The site on this target, a gamma-glutamylcyclotransferase family protein from Spirosomataceae, poses a mixed chemical problem. Its strands present greasy isoleucine, valine and proline side chains, while the neighbouring loops carry lysine, arginine and glutamate. A binder has to cover the first group without leaving charges or backbone groups of the second buried and unpaired.

The target sequence is: MEKLYNLFTYGTLMQGFDNPYARKLRLSANYIGKGYFNGKLFRVEWYPGALYEPDAPTRVHGEIYQLNSLEILNELDEYEDVLEDEAASLYVRKVVPVRCSQELVRDSQEVIIPCWAYLYNQPVTDLPLIENGYFKTTP

The starting binder, a nanobody, is: EVQLVESGGGLVQTGGSLRLSCTASGSISSFDTTGWYRQVPGTQYELVAGIFNGGYIYYEDSVKGRFTISRDNAKNTLYLQMNSLKPEDTGMYYCAGYGFWTRYNSWGQGTQVTVSS

Folding the sequences together gives this model.
């Protein structure tokens, strides 16, 4: 069984972004809450790219969704330019352990939810780091 | 609220095996995710193994091939079979469940696993 229905988004698919794919995600999934994974968030252009780095001192913050079906992943893969040739892909879809930032967590414990995430798959050497790990655009 | 109670921890030698059990006071299938966490004092909790919505099973890289998670919904019990134990597996092991719809989580009291060299 490899059916994972959890998706973590940290970029233009989040609530507050208005594009066809973000709208389709909101219609095809249930918003679970906010979370983060250890890693680095970069500004690529008007959109971000993240690296998963479990030992990083920085975090990538975003939103957790439970998908109603896995078929939307095919459309999101197209939006994120995920290709059969991984080396050529702009993003790759991988499973990452997301720490859920719930307000009802007892004893300050964070539940860990493995999620699909679109990780940036091109060089980051010249890209600005978003040090606080939150991607936003001014309306 | 569903209470979770762990059992089966103990002291074993390197290469040994333990089977952890976690019994729920209600329906364990009411959680969207269930799993085993561990903590070595002074460290963050790590998800060792979990069963998630859709039947997806997650293992931390360091335990893959050695640990097996399973769930018996009829008995409301989650299991962790731990084989080929190493000293670095030493820690307090917690059973936890999380409900996406209810925002409810439940954590057991923990069971100690100590692996001697």
């Amino acid at each position: 069984m490899e059916k994972l229905y959890n998706l973590f988004t940290y970029g233009t698919l989040m609530q507050g972004f208005d594009n066809p794919y973000a709208r389709k995600l909101r219609l095809s999934a249930n918003y679970i809450g906010k979370g983060y994974f250890n890693g680095k968030l970069f500004r690529v252009e008007w959109y971000p790219g993240a690296l998963y780095e479990p030992d990083a001192p920085t975090r990538v913050h975003g939103e957790i969704y439970q998908l109603n079906s896995l078929e939307i992943l095919n459309e999101l893969d197209e939006y994120e330019d995920v290709l059969e040739d991984e080396a050529a892909s702009l993003y790759v879809r991988k499973v990452v352990p997301v720490r859920c930032s719930q307000e009802l967590v007892r004893d300050s414990q964070e539940v860990i939810i493995p999620c699909w995430a679109y990780l940036y798959n091109q060089p980051v050497t010249d890209l600005p780091l978003i040090e606080n790990g939150y991607f936003k655009t001014t309306p | 609220e569903v209470q979770l109670v762990e059992s089966g921890g103990g002291l074993v030698q390197t290469g040994g095996s333990l089977r952890l059990s976690c019994t729920a006071s209600g329906s364990i299938s009411s959680f969207d995710t269930t799993g085993w966490y561990r903590q070595v004092p002074g460290t963050q909790y790590e998800l060792v193994a979990g069963i998630f919505n859709g039947g997806y099973i997650y293992y931390e890289d360091s335990v893959k091939g050695r640990f097996t998670i399973s769930r018996d919904n009829a008995k409301n019990t989650l299991y962790l079979q731990m084989n080929s134990l190493k000293p670095e597996d030493t820690g307090m092991y917690y059973c936890a469940g999380y409900g996406f719809w209810t925002r409810y989580n439940s954590w057991g009291q923990g069971t100690q696993v100590t692996v001697s060299s």

Every structure and binding change here is a model's prediction, not a measurement. Numbering runs sequentially along each chain, not by an antibody scheme. Each variant is made from, and compared with, the best design so far, which I call the template.

At the start, the nanobody's framework does much of the work. Its Tyr37 hydrogen-bonds to the backbone of target Ile112, its Leu47 lies against Ile112 and Pro114, and its Tyr45 backbone bonds to target Arg99. CDR2 covers the target's N-terminus and Pro114, while CDR3 reaches Ile32, Val111 and Ile113.

Phe52Met and Gly54Leu in CDR2, with Tyr104Trp in CDR3, are likely to be very detrimental to binding relative to the template. In the template, Phe52 rests on target Pro114, Gly54 grazes target Lys3 and Tyr5, and binder Tyr104 has no lasting contact. The variant cannot be docked reliably, so there are no new contacts to read. Losing a flat ring against proline could matter, as could crowding at 54, but the swaps cannot be separated.

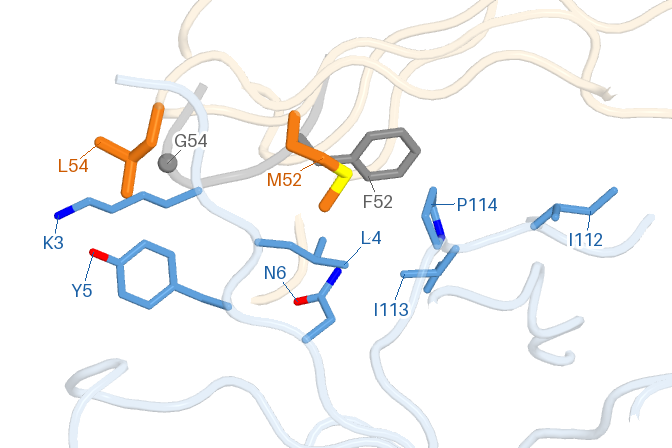
Phe52Met and Gly54Leu near target Lys3, Tyr5 and Pro114, with old side chains gray, new ones orange and target residues blue. Throughout, dashed lines are the polar contacts of just the one model drawn; the text follows the consensus of the predictions, so the two can differ.

The variant with Tyr98Asp and Arg103Ala, both in CDR3, is predicted to bind far more weakly than the template. Binder Tyr98 hydrogen-bonds to target Gln102 and leans on Val111, whereas binder Arg103 only brushes Gln102 and Leu104. No credible complex emerges. I suspect the aspartate, since a carboxylate is costly to bury beside valine, though it is not tested alone.

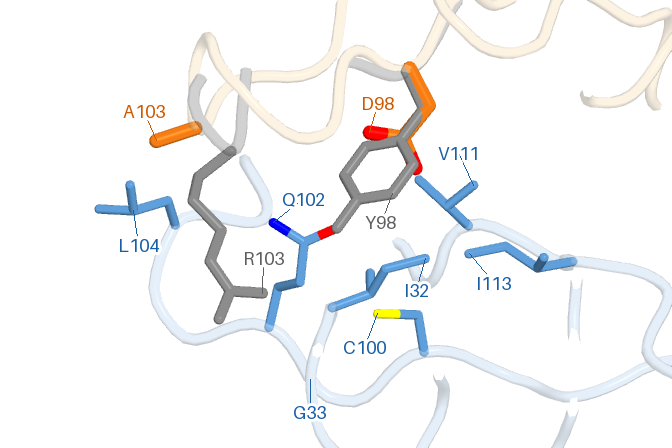
Tyr98Asp and Arg103Ala laid onto the template's pose, near target Gln102, Leu104 and Val111.

The binder bearing Tyr56Thr, Phe100Trp and Asn105Phe is expected to engage the target much less tightly than the template does. Tyr56 of CDR2 normally spreads over target Glu2, Lys3 and Leu4. In CDR3, Phe100 sits on target Ile32 and Ile113, and Asn105 skims the target loop from Leu104 to Arg106. The variant's placement is uncertain, and either shrinking the first ring or enlarging the second could plausibly spoil the fit.

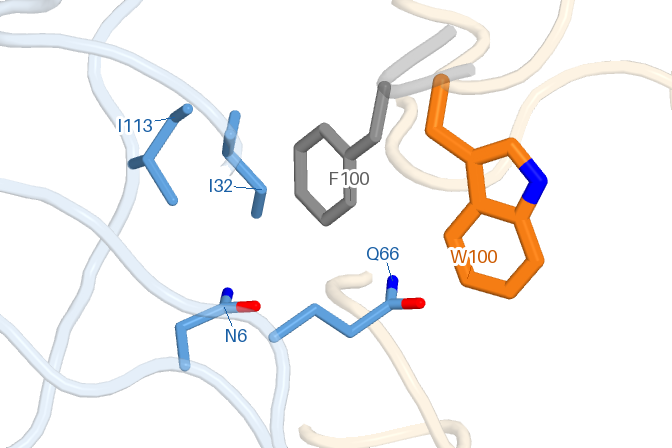
Phe100Trp laid onto the template's pose, beside target Asn6, Ile32, Gln66 and Ile113.

For this binder, Tyr56Ile, Trp101Gln and Arg103Leu together strongly hinder predicted binding. They remove the ring over the target's N-terminus, the CDR3 indole against target Asn30 and a marginal arginine contact, and no dependable binding mode remains. Tyr56 is a suspect common to this variant and the previous one, but each carries other swaps.

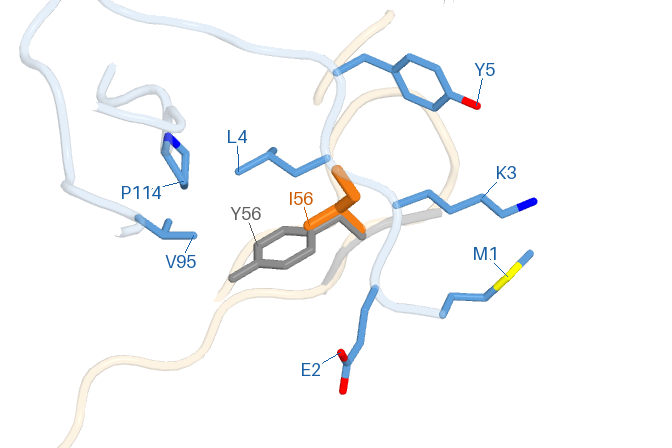
Tyr56Ile laid onto the template's pose, near target Glu2, Lys3, Leu4 and Pro114.

Tyr98Arg alone is likely to be severely detrimental to binding. The tyrosine's contacts with target Gln102 and Val111 give way to a complex the model cannot settle. Arginine is long and can donate hydrogen bonds, yet that evidently does not suffice. Taken with the aspartate variant, this suggests that the nonpolar surroundings of position 98 disfavor either charge.

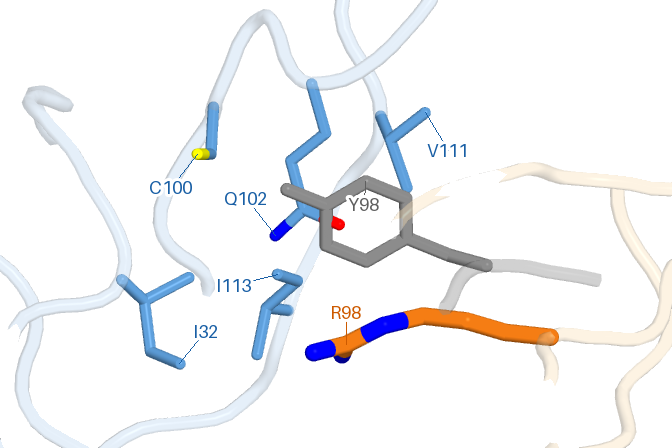
Tyr98Arg among target Ile32, Gln102, Val111 and Ile113.

With Tyr98Ala, Arg103Leu and Asn105Tyr, the variant is predicted to bind tighter than the template. Ala98 gives up the hydrogen bond to target Gln102 but stays against Val111, and binder Leu103 has no consistent partner. Binder Tyr105 now lies firmly on target Leu104 and Val111, where asparagine made only glancing contact with the loop. My reading is that the new ring supplies nonpolar cover while alanine leaves room without adding charge, though the credit belongs to the set. All three swaps enter the template.

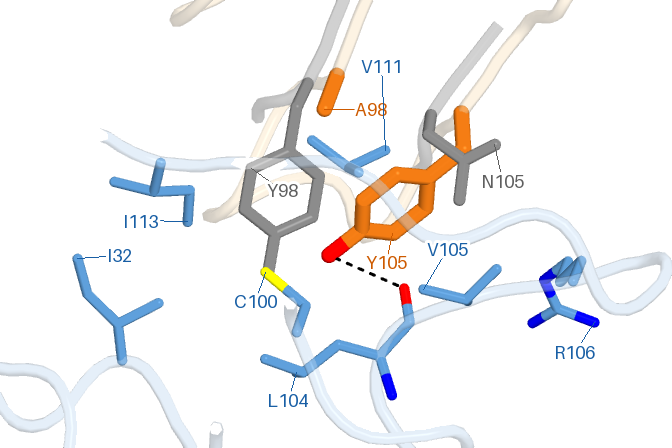
Asn105Tyr and Tyr98Ala beside target Leu104, Val105, Arg106 and Val111.

The binder bearing Gly55Leu, Phe100Glu and Leu103Ile is modelled to hold the target far less tightly than this new template. Gly55 of CDR2 scarcely reaches target Glu2 and binder Leu103 has little to lose, but Phe100 covers target Ile32 and Ile113. The variant finds no convincing position. A glutamate facing those isoleucines is the most obvious liability, although replacing the glycine may also strain CDR2.

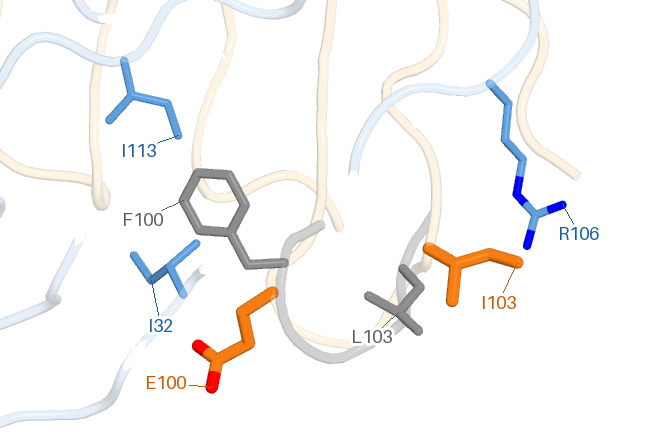
Phe100Glu and Leu103Ile laid onto the template's pose, with target Ile32, Arg106 and Ile113.

Asn53Asp, a single swap in CDR2, greatly hinders predicted binding. The asparagine only just meets target Lys3 and Gln66, yet with aspartate the docking becomes unreliable. Such light contacts do not explain so large an effect. The amide may help shape the loop, or the site may tolerate a negative charge poorly despite the nearby lysine.

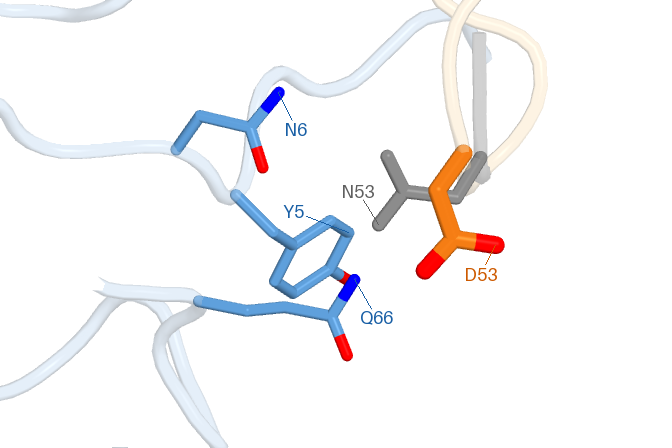
Asn53Asp laid onto the template's pose, near target Tyr5, Asn6 and Gln66.

Asn53Gln with Tyr56Trp is likely to be highly detrimental relative to the template. Binder Tyr56 at this stage contacts target Lys3, Leu4 and Pro114, with Asn53 at the fringe by Lys3 and Gln66. Both swaps keep the chemical class and add bulk, and the model can no longer place the nanobody with assurance. Shape may therefore matter in CDR2, though either residue could be responsible.

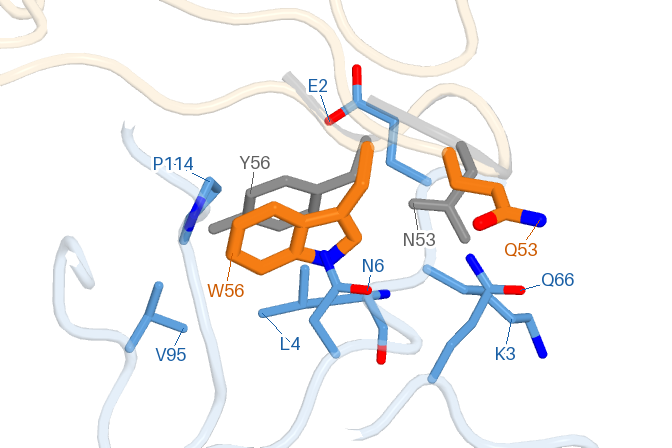
Tyr56Trp and Asn53Gln laid onto the template's pose, near target Lys3, Leu4, Gln66 and Pro114.

With Tyr56Ile by itself, the variant is computed to bind much more weakly than the template. The ring's contacts with target Lys3, Leu4 and Pro114 go, and no well-defined complex takes their place. This isolates position 56 and shows that hydrophobicity alone is not enough. Probably a branched side chain cannot match tyrosine's reach and flat face across this stretch.

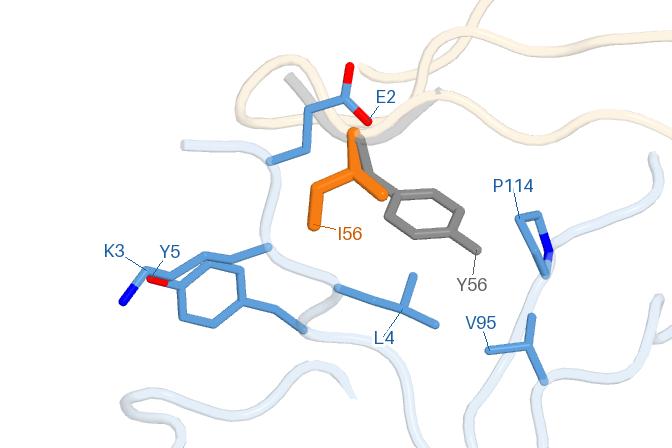
Tyr56Ile laid onto the template's pose, beside target Lys3, Leu4, Val95 and Pro114.

The binder bearing Gly54Ser is predicted to engage the target more tightly than the template does. Where glycine only skirted target Glu2 and Lys3, serine hydrogen-bonds to the Lys3 backbone and sits against Tyr5. A small hydroxyl seems well suited to an exposed backbone group, in a spot where the earlier leucine could offer no such bond.

The interface also shifts. Binder Leu47 gains target Pro114, Phe52 gains Leu4, and Trp101 bonds to Gln66. Meanwhile binder Glu46 loses a salt bridge to target Arg99, Tyr56 leaves Pro114, and Ala98 eases off Val111. Ser54 is carried forward.

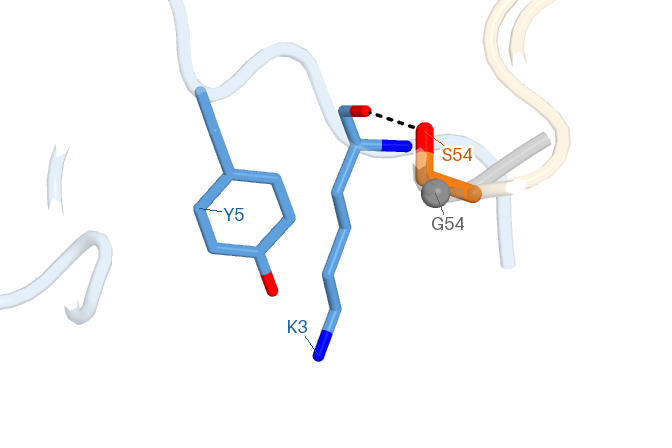
Gly54Ser beside target Lys3 and Tyr5.

Ala98Tyr with Tyr105Arg sharply hinders the binder's predicted association. In the template, Ala98 is only just in reach of target Val111, while binder Tyr105 covers Leu104 and Val111. The variant has no trustworthy docked structure. Tyrosine at 98 was compatible with the starting complex, so I lean toward blaming the charge placed on that nonpolar patch, although the restored ring may also crowd its new neighbour.

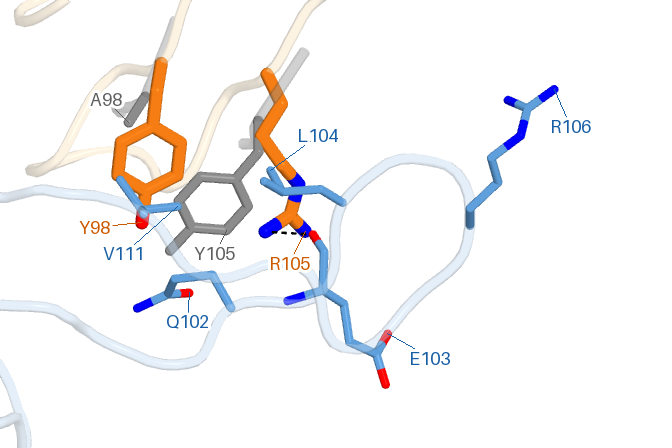
Tyr105Arg and Ala98Tyr near target Gln102, Leu104, Arg106 and Val111.

Gly55Asp, Tyr58Phe and Tyr105Asn are likely to be detrimental to binding, though less drastically. Binder position 55 stays clear of the target before and after. Phe58 in CDR2 keeps target Pro114 but loses the tyrosine's contact with Val95, and Asn105 meets target Val105 and Val111 but leaves Leu104.

Elsewhere, binder Gln44 gains a hydrogen bond to target Arg99 and Ala98 regains Val111, while Phe52 loses Leu4 and Trp101 its bond to Gln66. Thinner nonpolar cover is a reasonable explanation, without singling out one swap.

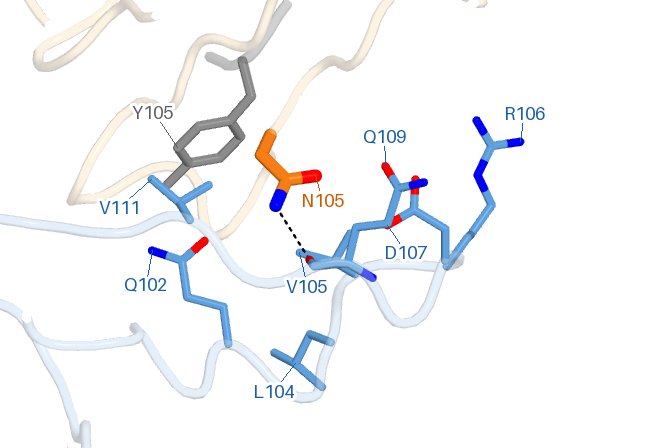
Tyr105Asn near target Leu104, Val105, Arg106 and Val111.

The variant with Phe52Lys, Tyr58Phe and Tyr105Arg is expected to bind far more weakly than the template. Binder Phe52 lies on target Leu4 and Pro114, Tyr58 on Val95 and Pro114, and Tyr105 on Leu104 and Val111. The model cannot commit to an arrangement for the variant. Since the previous variant still docks with Phe58, the positive charges replacing rings on hydrophobic surface are the likelier cause.

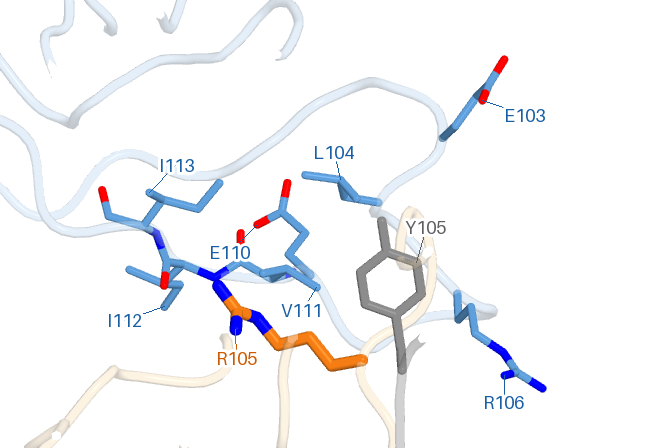
Tyr105Arg laid onto the template's pose, near target Leu104, Arg106 and Val111.

The binder bearing Gly99Ser and Trp101Ser, both in CDR3, is modelled to engage the target more tightly than the template does. Trp101 had contacted target Asn30, Ile32 and Gln66, with a hydrogen bond to the last, and Ser101 keeps none of this. Binder Ser99 lightly touches target Leu104, where glycine had no regular partner.

The gains appear next door, as binder Ala98 settles onto target Val111 and binder Leu103 onto target Glu103 and Leu104. I infer that the pair lets CDR3 seat better against that loop, repaying the loss of the indole. Both serines join the template.

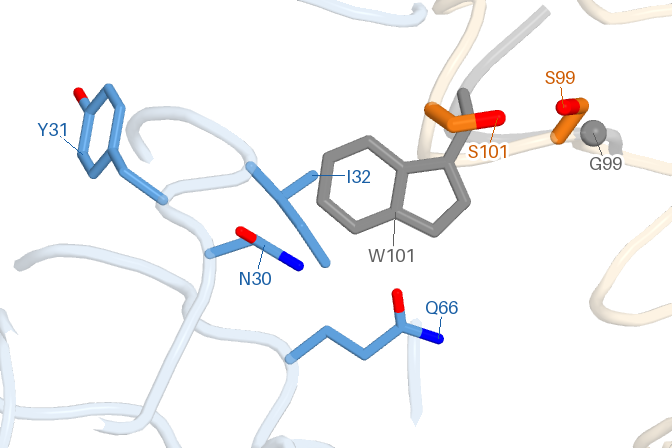
Trp101Ser and Gly99Ser, with target Asn30, Tyr31, Ile32 and Gln66.

For this binder, Tyr58Gly, Ser99Ala and Tyr104Asp are predicted to hinder binding heavily. Binder Ser99 and Tyr104 are only in fleeting contact with target Leu104, whereas Tyr58 covers Val95 and Pro114. No secure placement survives. Deleting that ring is the clearest loss, though the new charge in CDR3 may contribute.

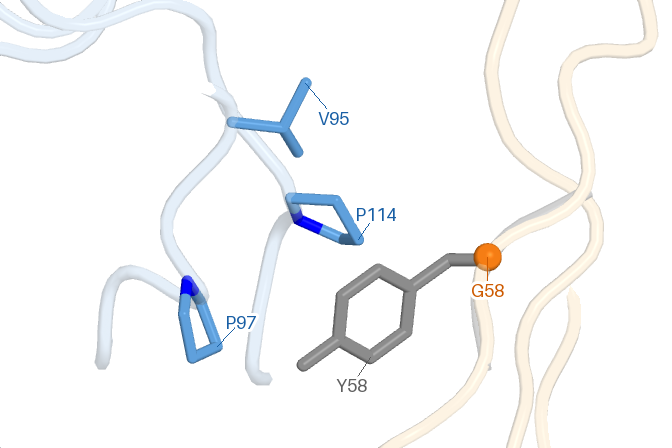
Tyr58Gly laid onto the template's pose, near target Val95, Pro97 and Pro114.

Ser99Tyr is likely to be detrimental to binding relative to the template. The serine's slight contact with target Leu104 disappears, and the tyrosine finds no stable partner. Binder Ala98 also loses target Val111, and binder Leu103 loses target Glu103 and Leu104. These are the very contacts gained with the serine pair, which suggests that bulk at 99 unseats CDR3.

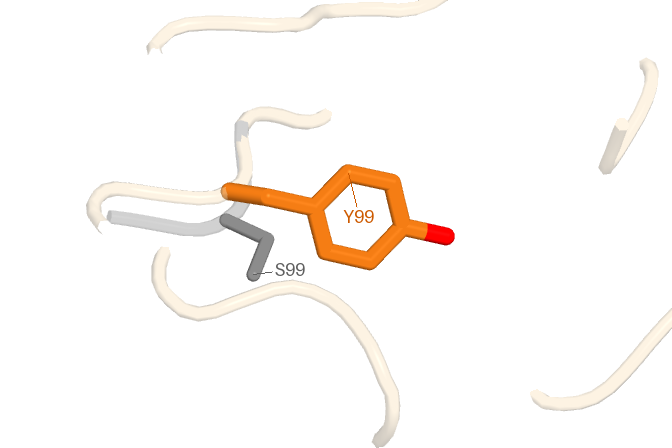
Ser99Tyr, with no target residue close enough to be drawn.

The best design overall carries Gly54Ser, Tyr98Ala, Gly99Ser, Trp101Ser, Arg103Leu and Asn105Tyr. It is predicted to bind far better than the start, with a confidently modelled interface.

Its sequence is: EVQLVESGGGLVQTGGSLRLSCTASGSISSFDTTGWYRQVPGTQYELVAGIFNSGYIYYEDSVKGRFTISRDNAKNTLYLQMNSLKPEDTGMYYCAGASFSTLYYSWGQGTQVTVSS

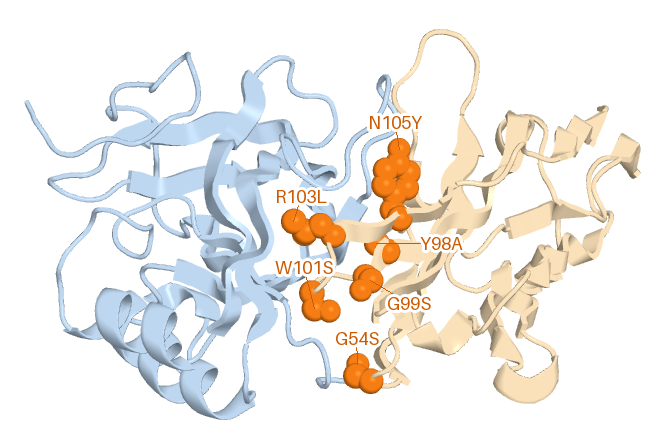
The whole final complex, target pale blue and binder pale orange, with side chains that differ from the start as orange spheres.

The predictions favor a binder that lays uncharged, mostly aromatic side chains over this target's nonpolar patches. The framework provides a base that no variant alters: Tyr37 and Leu47 on target Ile112, Tyr45 and Trp107 on Gln109, and Gln44 bonding to Tyr36 and Asn38. In CDR2, they favor rings at 52 and 58 around target Pro114, tyrosine at 56 over the N-terminus, asparagine at 53, and serine at 54 to bond with the target's Lys3 backbone. The evidence is cleanest for 53, 54 and 56, each tested alone.

In CDR3, the favored arrangement has Phe100 on target Ile32 and Ile113, and Leu103 against target Glu103 and Leu104. Binder Tyr105 covers target Leu104 through Arg106 and Val111, and bonds to the Arg106 backbone. Small residues at binder 98, 99 and 101 appear to let this loop seat.

The predictions disfavor arginine at binder 98, aspartate at 53, isoleucine at 56 and tyrosine at 99. On weaker evidence from combined swaps, they also argue against stripping the ring from 58 and against charges at 52, 100 or 105, where the binder faces hydrophobic surface.